# Nanobody swaps against an SH3 domain-containing protein from Herbihabitans rhizosphaerae

Target sequence: MSAATQTREVPGVHEVAAVPRGATACYKVTTASLRIREAPNNNAKIVGFLKQGQIVRASTTVTVGFRELGPHRWSGSKFLAAVNAHC

Starting nanobody, numbered sequentially like the target: QVQLVESGGGLVQPGGSLRLSCAASGFTLSSYLMGWFRQDPGKEREFVAALERGSDLTAYADSVKGRFTISRDNAKNTLYLQMNNPKPEDTAVYYCARDKGNSDSLSAPGFAYWGQGTQVTVSS

The predicted pose of the binder on its target:
Amino acid sequence: MSAATQTREVPGVHEVAAVPRGATACYKVTTASLRIREAPNNNAKIVGFLKQGQIVRASTTVTVGFRELGPHRWSGSKFLAAVNAHC
Amino acid sequence: QVQLVESGGGLVQPGGSLRLSCAASGFTLSSYLMGWFRQDPGKEREFVAALERGSDLTAYADSVKGRFTISRDNAKNTLYLQMNNPKPEDTAVYYCARDKGNSDSLSAPGFAYWGQGTQVTVSS
Repeated sequence: MSAATQTREVPGVHEVAAVPRGATACYKVTTASLRIREAPNNNAKIVGFLKQGQIVRASTTVTVGFRELGPHRWSGSKFLAAVNAHC
Repeated sequence: QVQLVESGGGLVQPGGSLRLSCAASGFTLSSYLMGWFRQDPGKEREFVAALERGSDLTAYADSVKGRFTISRDNAKNTLYLQMNNPKPEDTAVYYCARDKGNSDSLSAPGFAYWGQGTQVTVSS
């Protein structure tokens, strides 16, 4: 039953910082909706979307055009602009 | 041949409701990410909503979230946009389109097979 898929997530205690081990920074989404893929390639399964203006923590390293948002969560770096904001 | 045909547009009162349909032929609709877009005269097509292939994963523009619902009927090979509580600013030509699969962004350049659209007019 997936009606509560979003609520299936345990509180952010467990890996809210489920972010890359390396350095991270805050990025603002610069397009209307940005895909989240489970691997850093355009054939990987889409596991979610980010919306325009959303600020997320992501890797400062770009891997084949993607920034890591966390385990199995990657978004295209072209649409992520670094910002001086708290995330 | 791949075709998408939008229908169901018309005049609607603010606070009413309207359901748009997008009939697909030449491909299985549920095998692709599908999107709804809208366009005001003189402007570019604006993202409205998307529905991922083979799942219930959706995305909505902030301006319509909570009011519009995208869905599909696989037996009819048809995509829908349920428009509840429409506002005058929702007045536009509405289009459905199929994801090309070659962009990270859910913006018009990443979509193809645009139909002629269906006009929705929300009275003021």

Every structure and binding outcome here is a prediction, and nothing has been measured.

## T58E

Problem: The starting nanobody has no reliable modelled placement on the target, so its CDR2 residue T58 has no known partner. What does a glutamate do here?

Solution: The swap is computed to be neutral. The placement remains uncertain, leaving no contacts to interpret, and the starting design stays as the parent sequence.

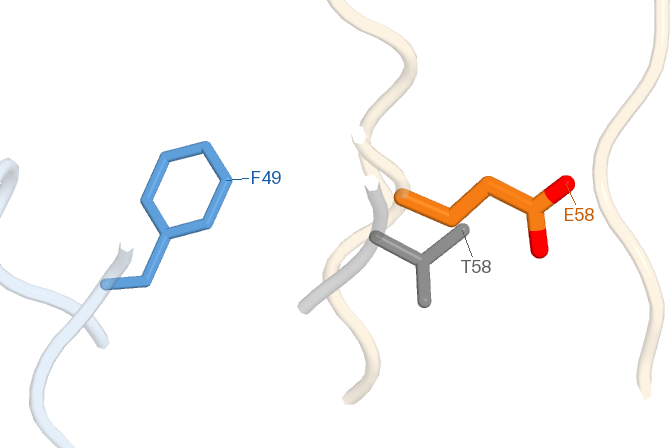
T58E near target F49, with the old side chain in gray, the new one in orange and target residues in blue. These views use one predicted model apiece and draw its polar contacts as dashes; the description keeps to bonds found in a majority of the models.

## S107D

Problem: S107, in the nanobody's CDR3, likewise has no contacts that can be assigned. How does an aspartate compare?

Solution: This candidate is superior by the score and becomes the parent sequence. The nanobody now adopts a credible pose, although D107 makes no consistent contact with the target. The contacts do not explain the gain, which may come from an effect on loop shape.

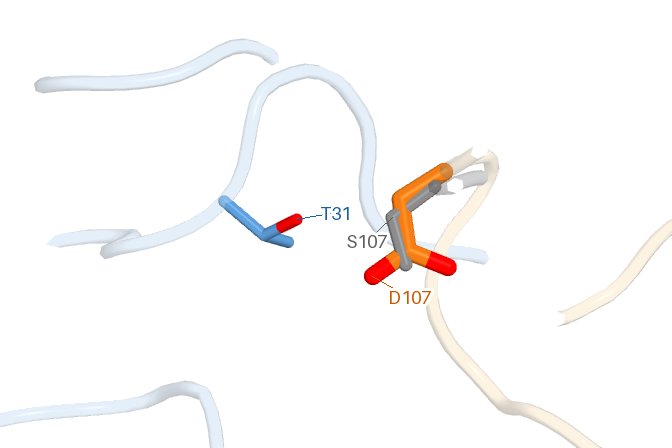
S107D with target T31.

## T58V

Problem: In the parent sequence, T58 only grazes target F49. What happens when valine replaces its hydroxyl with a methyl group?

Solution: The candidate is level by the score and is set aside. V58 brushes F49 just as lightly, suggesting that this position contributes little.

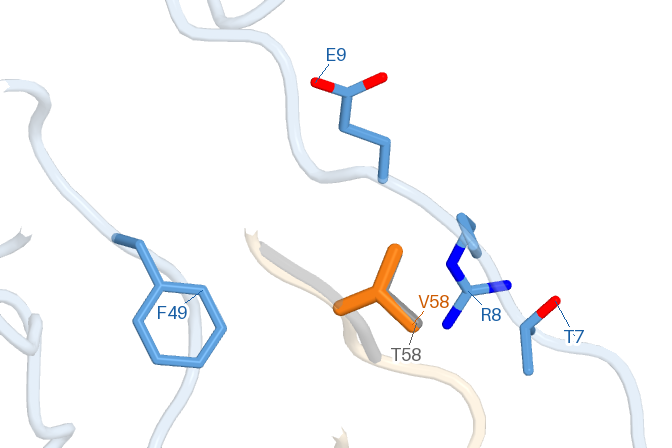
T58V with target T7, R8, E9 and F49.

## D104N

Problem: CDR3 residue D104 hydrogen-bonds through its backbone to target R35, including a main-chain pairing, and rests against target F66, G76 and F79. What follows from trading its acid for an amide?

Solution: The swap is computed to be favorable and joins S107D in the parent sequence. N104 keeps the main-chain pairing and the packing, gives up the other backbone bond to R35, and hydrogen-bonds to target R37 and N42. Nearby, nanobody D107 replaces S105 as the hydrogen-bond partner of target T31. An amide can both donate and accept hydrogen bonds, and is probably easier than a charge to bury beside aromatic rings.

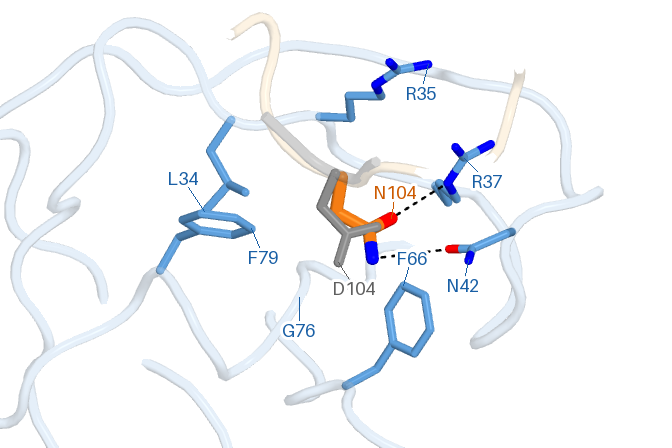
D104N among target R35, R37, N42, F66, G76 and F79.

## F111Q

Problem: F111 in CDR3 has no lasting contact with the target. How does a polar glutamine fare in its place?

Solution: The candidate is far inferior by the score and is dropped. The complex can no longer be modelled with confidence. Target contacts offer no explanation, but the ring may support CDR3 from within the nanobody.

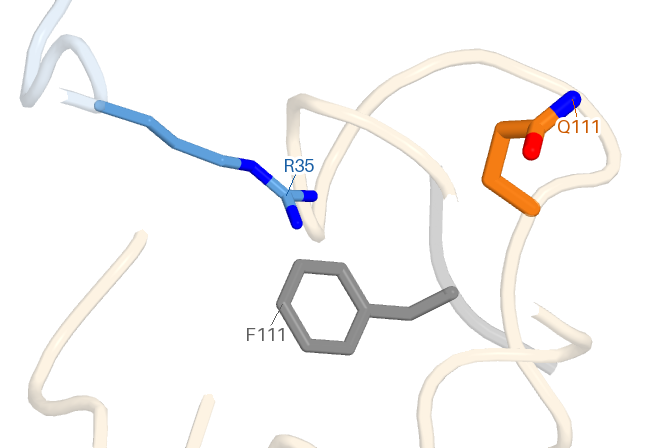
F111Q with target R35.

## D107G

Problem: Nanobody D107 now hydrogen-bonds to target T31. What is the effect of removing its side chain?

Solution: Glycine is computed to be strongly unfavorable, so D107 stays. No dependable pose remains. Glycine cannot supply a side-chain bond and probably loosens the loop. The original serine also lacked a clear pose, which suggests that aspartate helps hold this stretch in place.

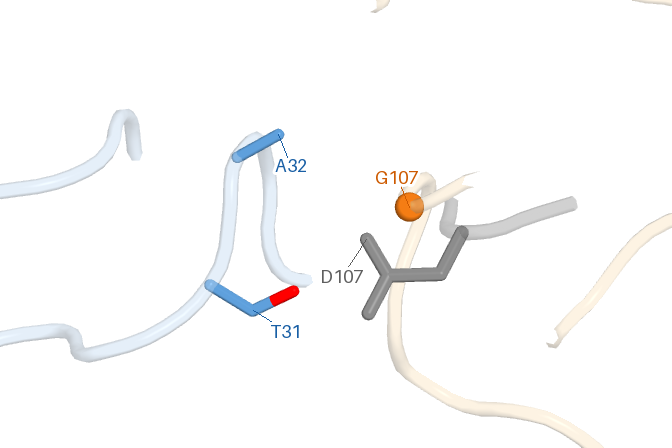
D107G beside target T31 and A32.

## F111L

Problem: Nanobody F111, still without a regular partner on the target, is swapped for another hydrophobic residue. How does leucine compare?

Solution: By the score, leucine is far inferior, and F111 is retained. The placement becomes uncertain, as it does with glutamine. Hydrophobicity alone seems insufficient, and the loop may depend on the size or flatness of the ring.

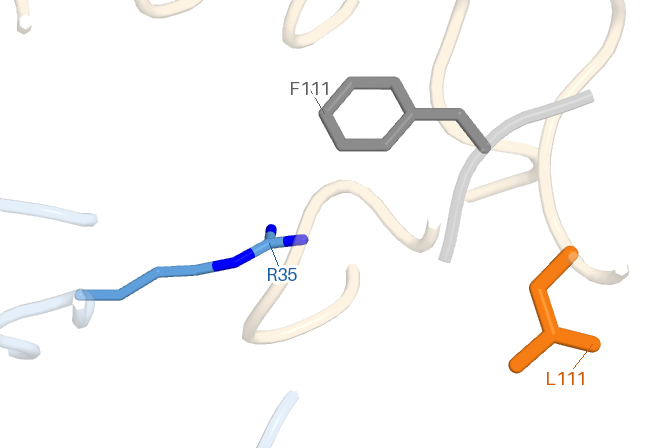
F111L with target R35.

## E52W

Problem: E52 in CDR2 lies against target I46 and hydrogen-bonds to its backbone. What does a large aromatic side chain do here?

Solution: The swap is computed to be highly unfavorable and is discarded. The nanobody has no convincing placement. Tryptophan cannot accept a hydrogen bond as a carboxylate does, and its bulk probably crowds the interface.

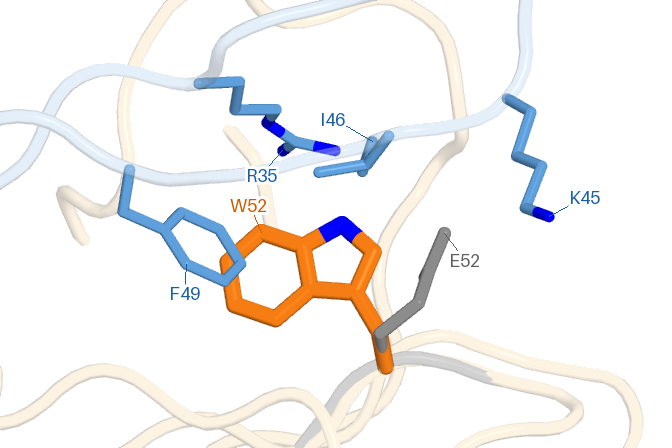
E52W near target R35, K45, I46 and F49.

## N104K

Problem: Nanobody N104 pairs with the backbone of target R35, hydrogen-bonds to R37 and N42, and sits against F66, G76 and F79. How does lysine fare in this setting?

Solution: Lysine is inferior by the score, so asparagine stays. The backbone pairing and packing survive, but the bonds to R37 and N42 vanish. A new bond from nanobody R53 to the backbone of target N43 does not make up the difference. Asparagine outperforms both charged residues tried, probably because its short, neutral amide matches these polar partners, while lysine also brings positive charge toward arginines.

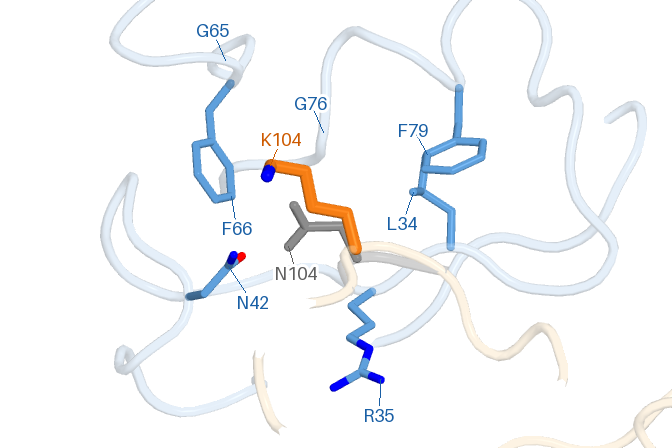
N104K among target R35, N42, F66, G76 and F79.

## N102T

Problem: N102 in CDR3 makes only glancing contact with target N42. What changes with threonine?

Solution: The swap is computed to be about neutral, and the parent sequence keeps N102. T102 touches N42 just as faintly, so either small polar residue appears adequate in this context.

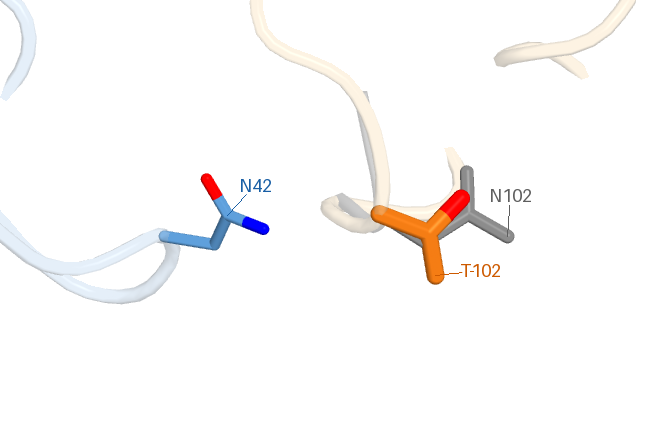
N102T beside target N42.

## L33I

Problem: L33 in CDR1 leans on the ring of target F49. What comes of using its isomer, isoleucine?

Solution: This candidate is far inferior by the score and is not kept. Its pose is unreliable. Isoleucine branches closer to the backbone, so the likely difficulty is shape, since size and hydrophobicity hardly change.

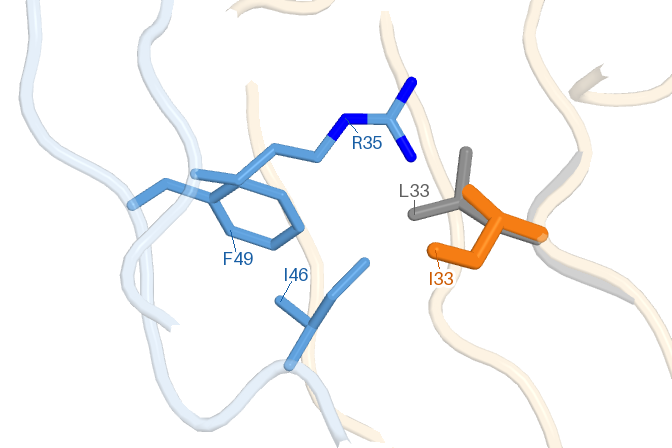
L33I near target R35, I46 and F49.

## L106Y

Problem: CDR3 residue L106 pairs its backbone with that of target S33 and nestles against S33, R35 and F49. How does tyrosine behave here?

Solution: Tyrosine is computed to be strongly unfavorable, and L106 remains. Y106 makes the same contacts, but nanobody L33 loses target F49, and nanobody framework residue F47 loses target A32. The larger ring may keep its own partners while pushing neighboring surfaces apart.

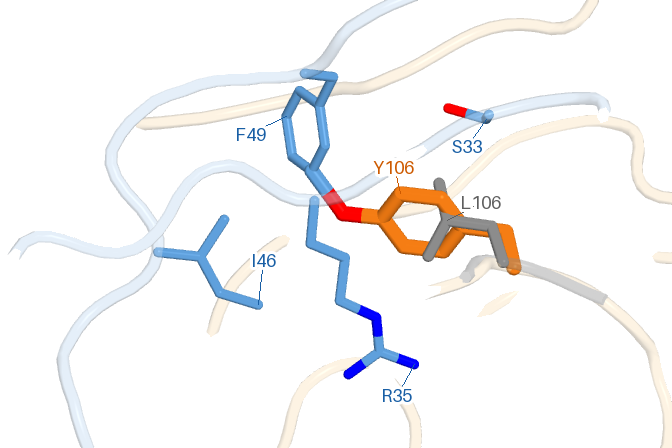
L106Y among target S33, R35, I46 and F49.

## S103T

Problem: S103 in CDR3 uses its backbone to hydrogen-bond to target R35 and R37. What does threonine's extra methyl group do?

Solution: The score shows essentially no change, and the swap is left out. T103 keeps the bond to R35, though not the one to R37. Because this position works through its main chain, a modest side-chain change may matter little.

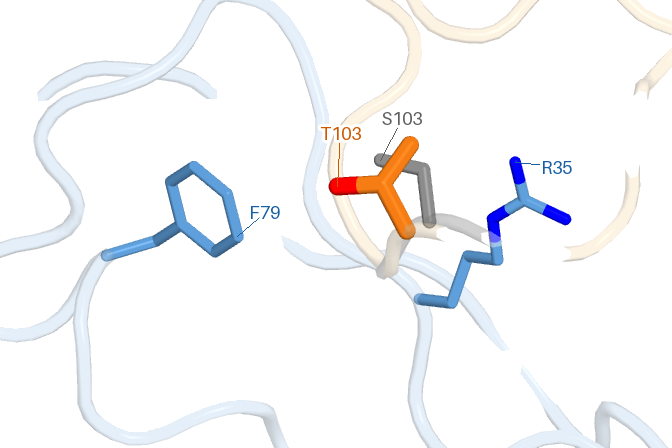
S103T with target R35 and F79.

## A59F

Problem: The methyl group of CDR2 residue A59 meets target F49. What results from placing a phenylalanine opposite that ring?

Solution: The candidate is far inferior by the score and is dropped. No trustworthy pose emerges. Aromatic rings can pack well together, but a gap that alanine already spans probably has no room for one.

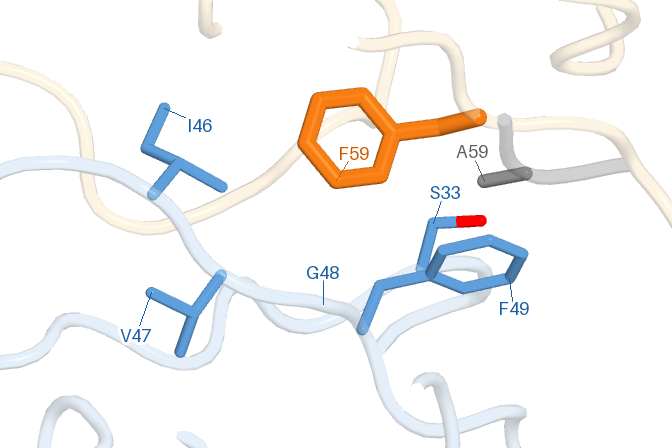
A59F near target S33, I46, V47, G48 and F49.

## L106I

Problem: Nanobody L106 lies against target S33, R35 and F49, with a main-chain bond to S33. How does isoleucine, of equal size, compare?

Solution: The swap is computed to be very unfavorable, so leucine stays. The nanobody loses its defined placement. Taken with the tyrosine result, this suggests a closely fitted site that tolerates neither extra bulk nor branching next to the backbone.

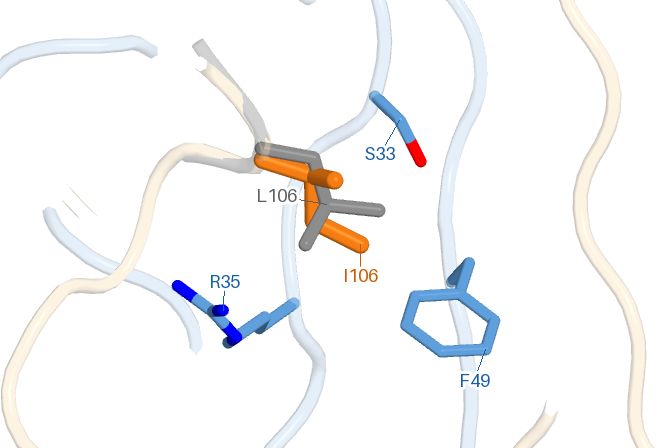
L106I with target S33, R35 and F49.

## A59K

Problem: Nanobody A59 sits against target F49. What does a long, flexible lysine do there?

Solution: Lysine is far inferior by the score, and A59 is kept. The pose is again uncertain. Lysine and phenylalanine differ in chemistry but both greatly exceed alanine in size, so crowding is the likeliest shared cause. Repulsion from target K51 could add to it here.

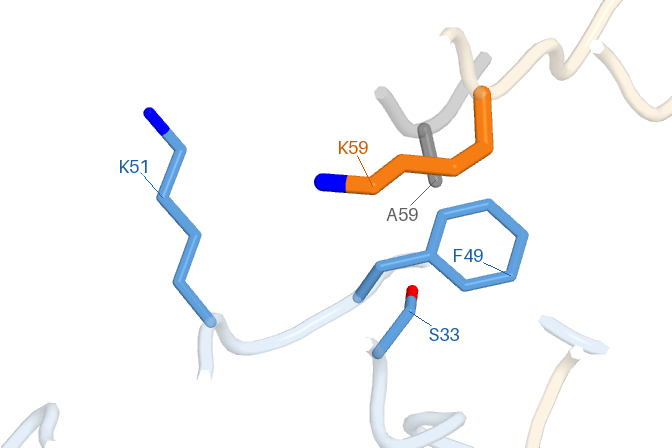
A59K near target S33, F49 and K51.

## L57F

Problem: L57 in CDR2 lies along target I46, V47, G48 and F49. How does phenylalanine fare on this nonpolar stretch?

Solution: It is computed to be highly unfavorable and is not carried forward. The model cannot place this candidate reliably. A rigid, flat ring may follow the contour of the strand less well than leucine does.

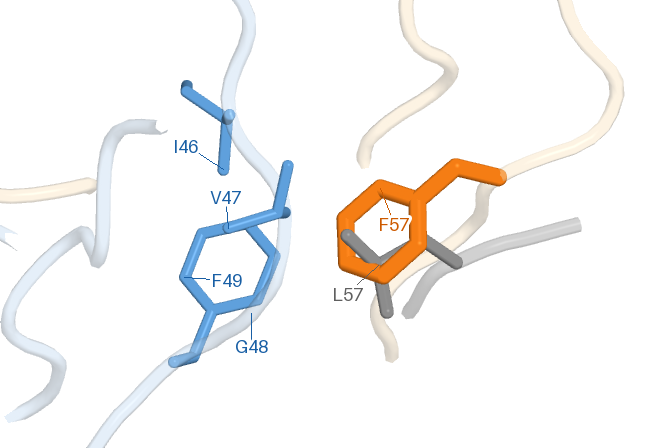
L57F along target I46, V47, G48 and F49.

## D99E

Problem: D99 in CDR3 forms a salt bridge with target R35. What happens when the acid is lengthened by one carbon?

Solution: The candidate is superior by the score and becomes the parent sequence. E99 keeps the salt bridge, and nanobody E52 now forms one with R35 too. Nanobody D62 comes against target K51, and the backbone of nanobody N102 bonds to target R37. In exchange, nanobody L57 leaves target G48 and F49, and nanobody S105 loses its backbone bond to R35. The longer reach probably lets the interface settle with better charge pairing around the arginine.

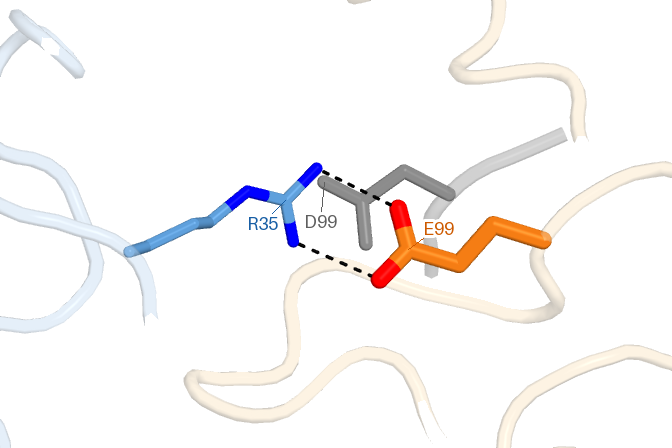
D99E with target R35.

## L33M

Problem: Nanobody L33 still rests on target F49. How does an unbranched methionine compare?

Solution: The swap is computed to be strongly unfavorable and is discarded. M33 still touches F49, and hydrogen bonds appear from nanobody N102 to target R35 and from nanobody S105 to target T31. Nanobody D107, however, loses its bond to the backbone of target A32. These shifts do not clearly explain so large a drop, but the isoleucine and methionine results together suggest that leucine's particular shape matters.

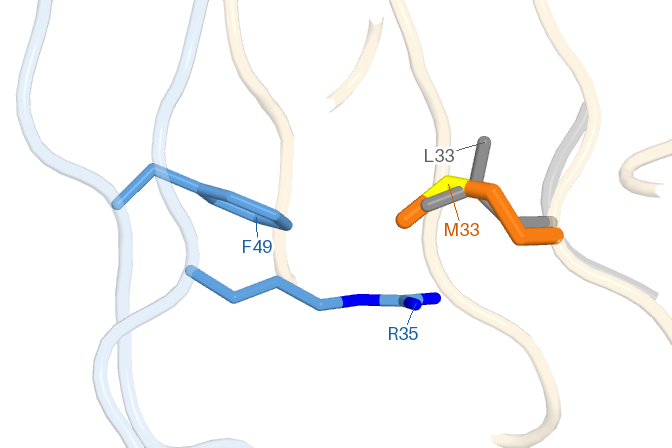
L33M with target R35 and F49.

## What this target wants from a binder

The best design carries S107D, D104N and D99E, all in CDR3. It is far superior to the start by the score, although its predicted interface is only moderately confident.

Final nanobody sequence: QVQLVESGGGLVQPGGSLRLSCAASGFTLSSYLMGWFRQDPGKEREFVAALERGSDLTAYADSVKGRFTISRDNAKNTLYLQMNNPKPEDTAVYYCAREKGNSNSLDAPGFAYWGQGTQVTVSS

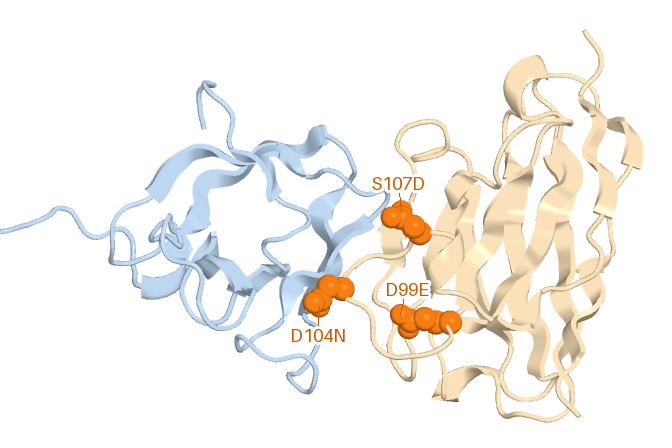
The final complex, with the target in pale blue, the nanobody in pale orange and side chains that differ from the start as orange spheres.

The predictions favor acids around target R35, supplied by nanobody E52 and E99, with glutamate preferred to aspartate at 99. Framework D62 adds a salt bridge to target K51, though it is never varied.

CDR3 supplies main-chain pairing, from N104 to target R35 and from L106 to target S33. Position 104 does best with a neutral amide that bonds to target R37 and N42 while lying against F66 and F79. Position 107 favors aspartate, which ends up bonded to target T31 and the backbone of A32.

The nonpolar surface calls for a close fit: leucines at nanobody positions 33 and 106 and alanine at 59 around target F49, and leucine at 57 against target I46 and V47. Nanobody F111 is also favored, despite having no consistent target contact. Nanobody positions 58, 102 and 103 tolerate the swaps tried without gaining from them.

The predictions argue against bulkier residues at nanobody positions 52, 57, 59 and 106, a charge at 104, glycine at 107 and loss of the ring at 111. Even conservative replacements for L33 and L106 are computed to be costly.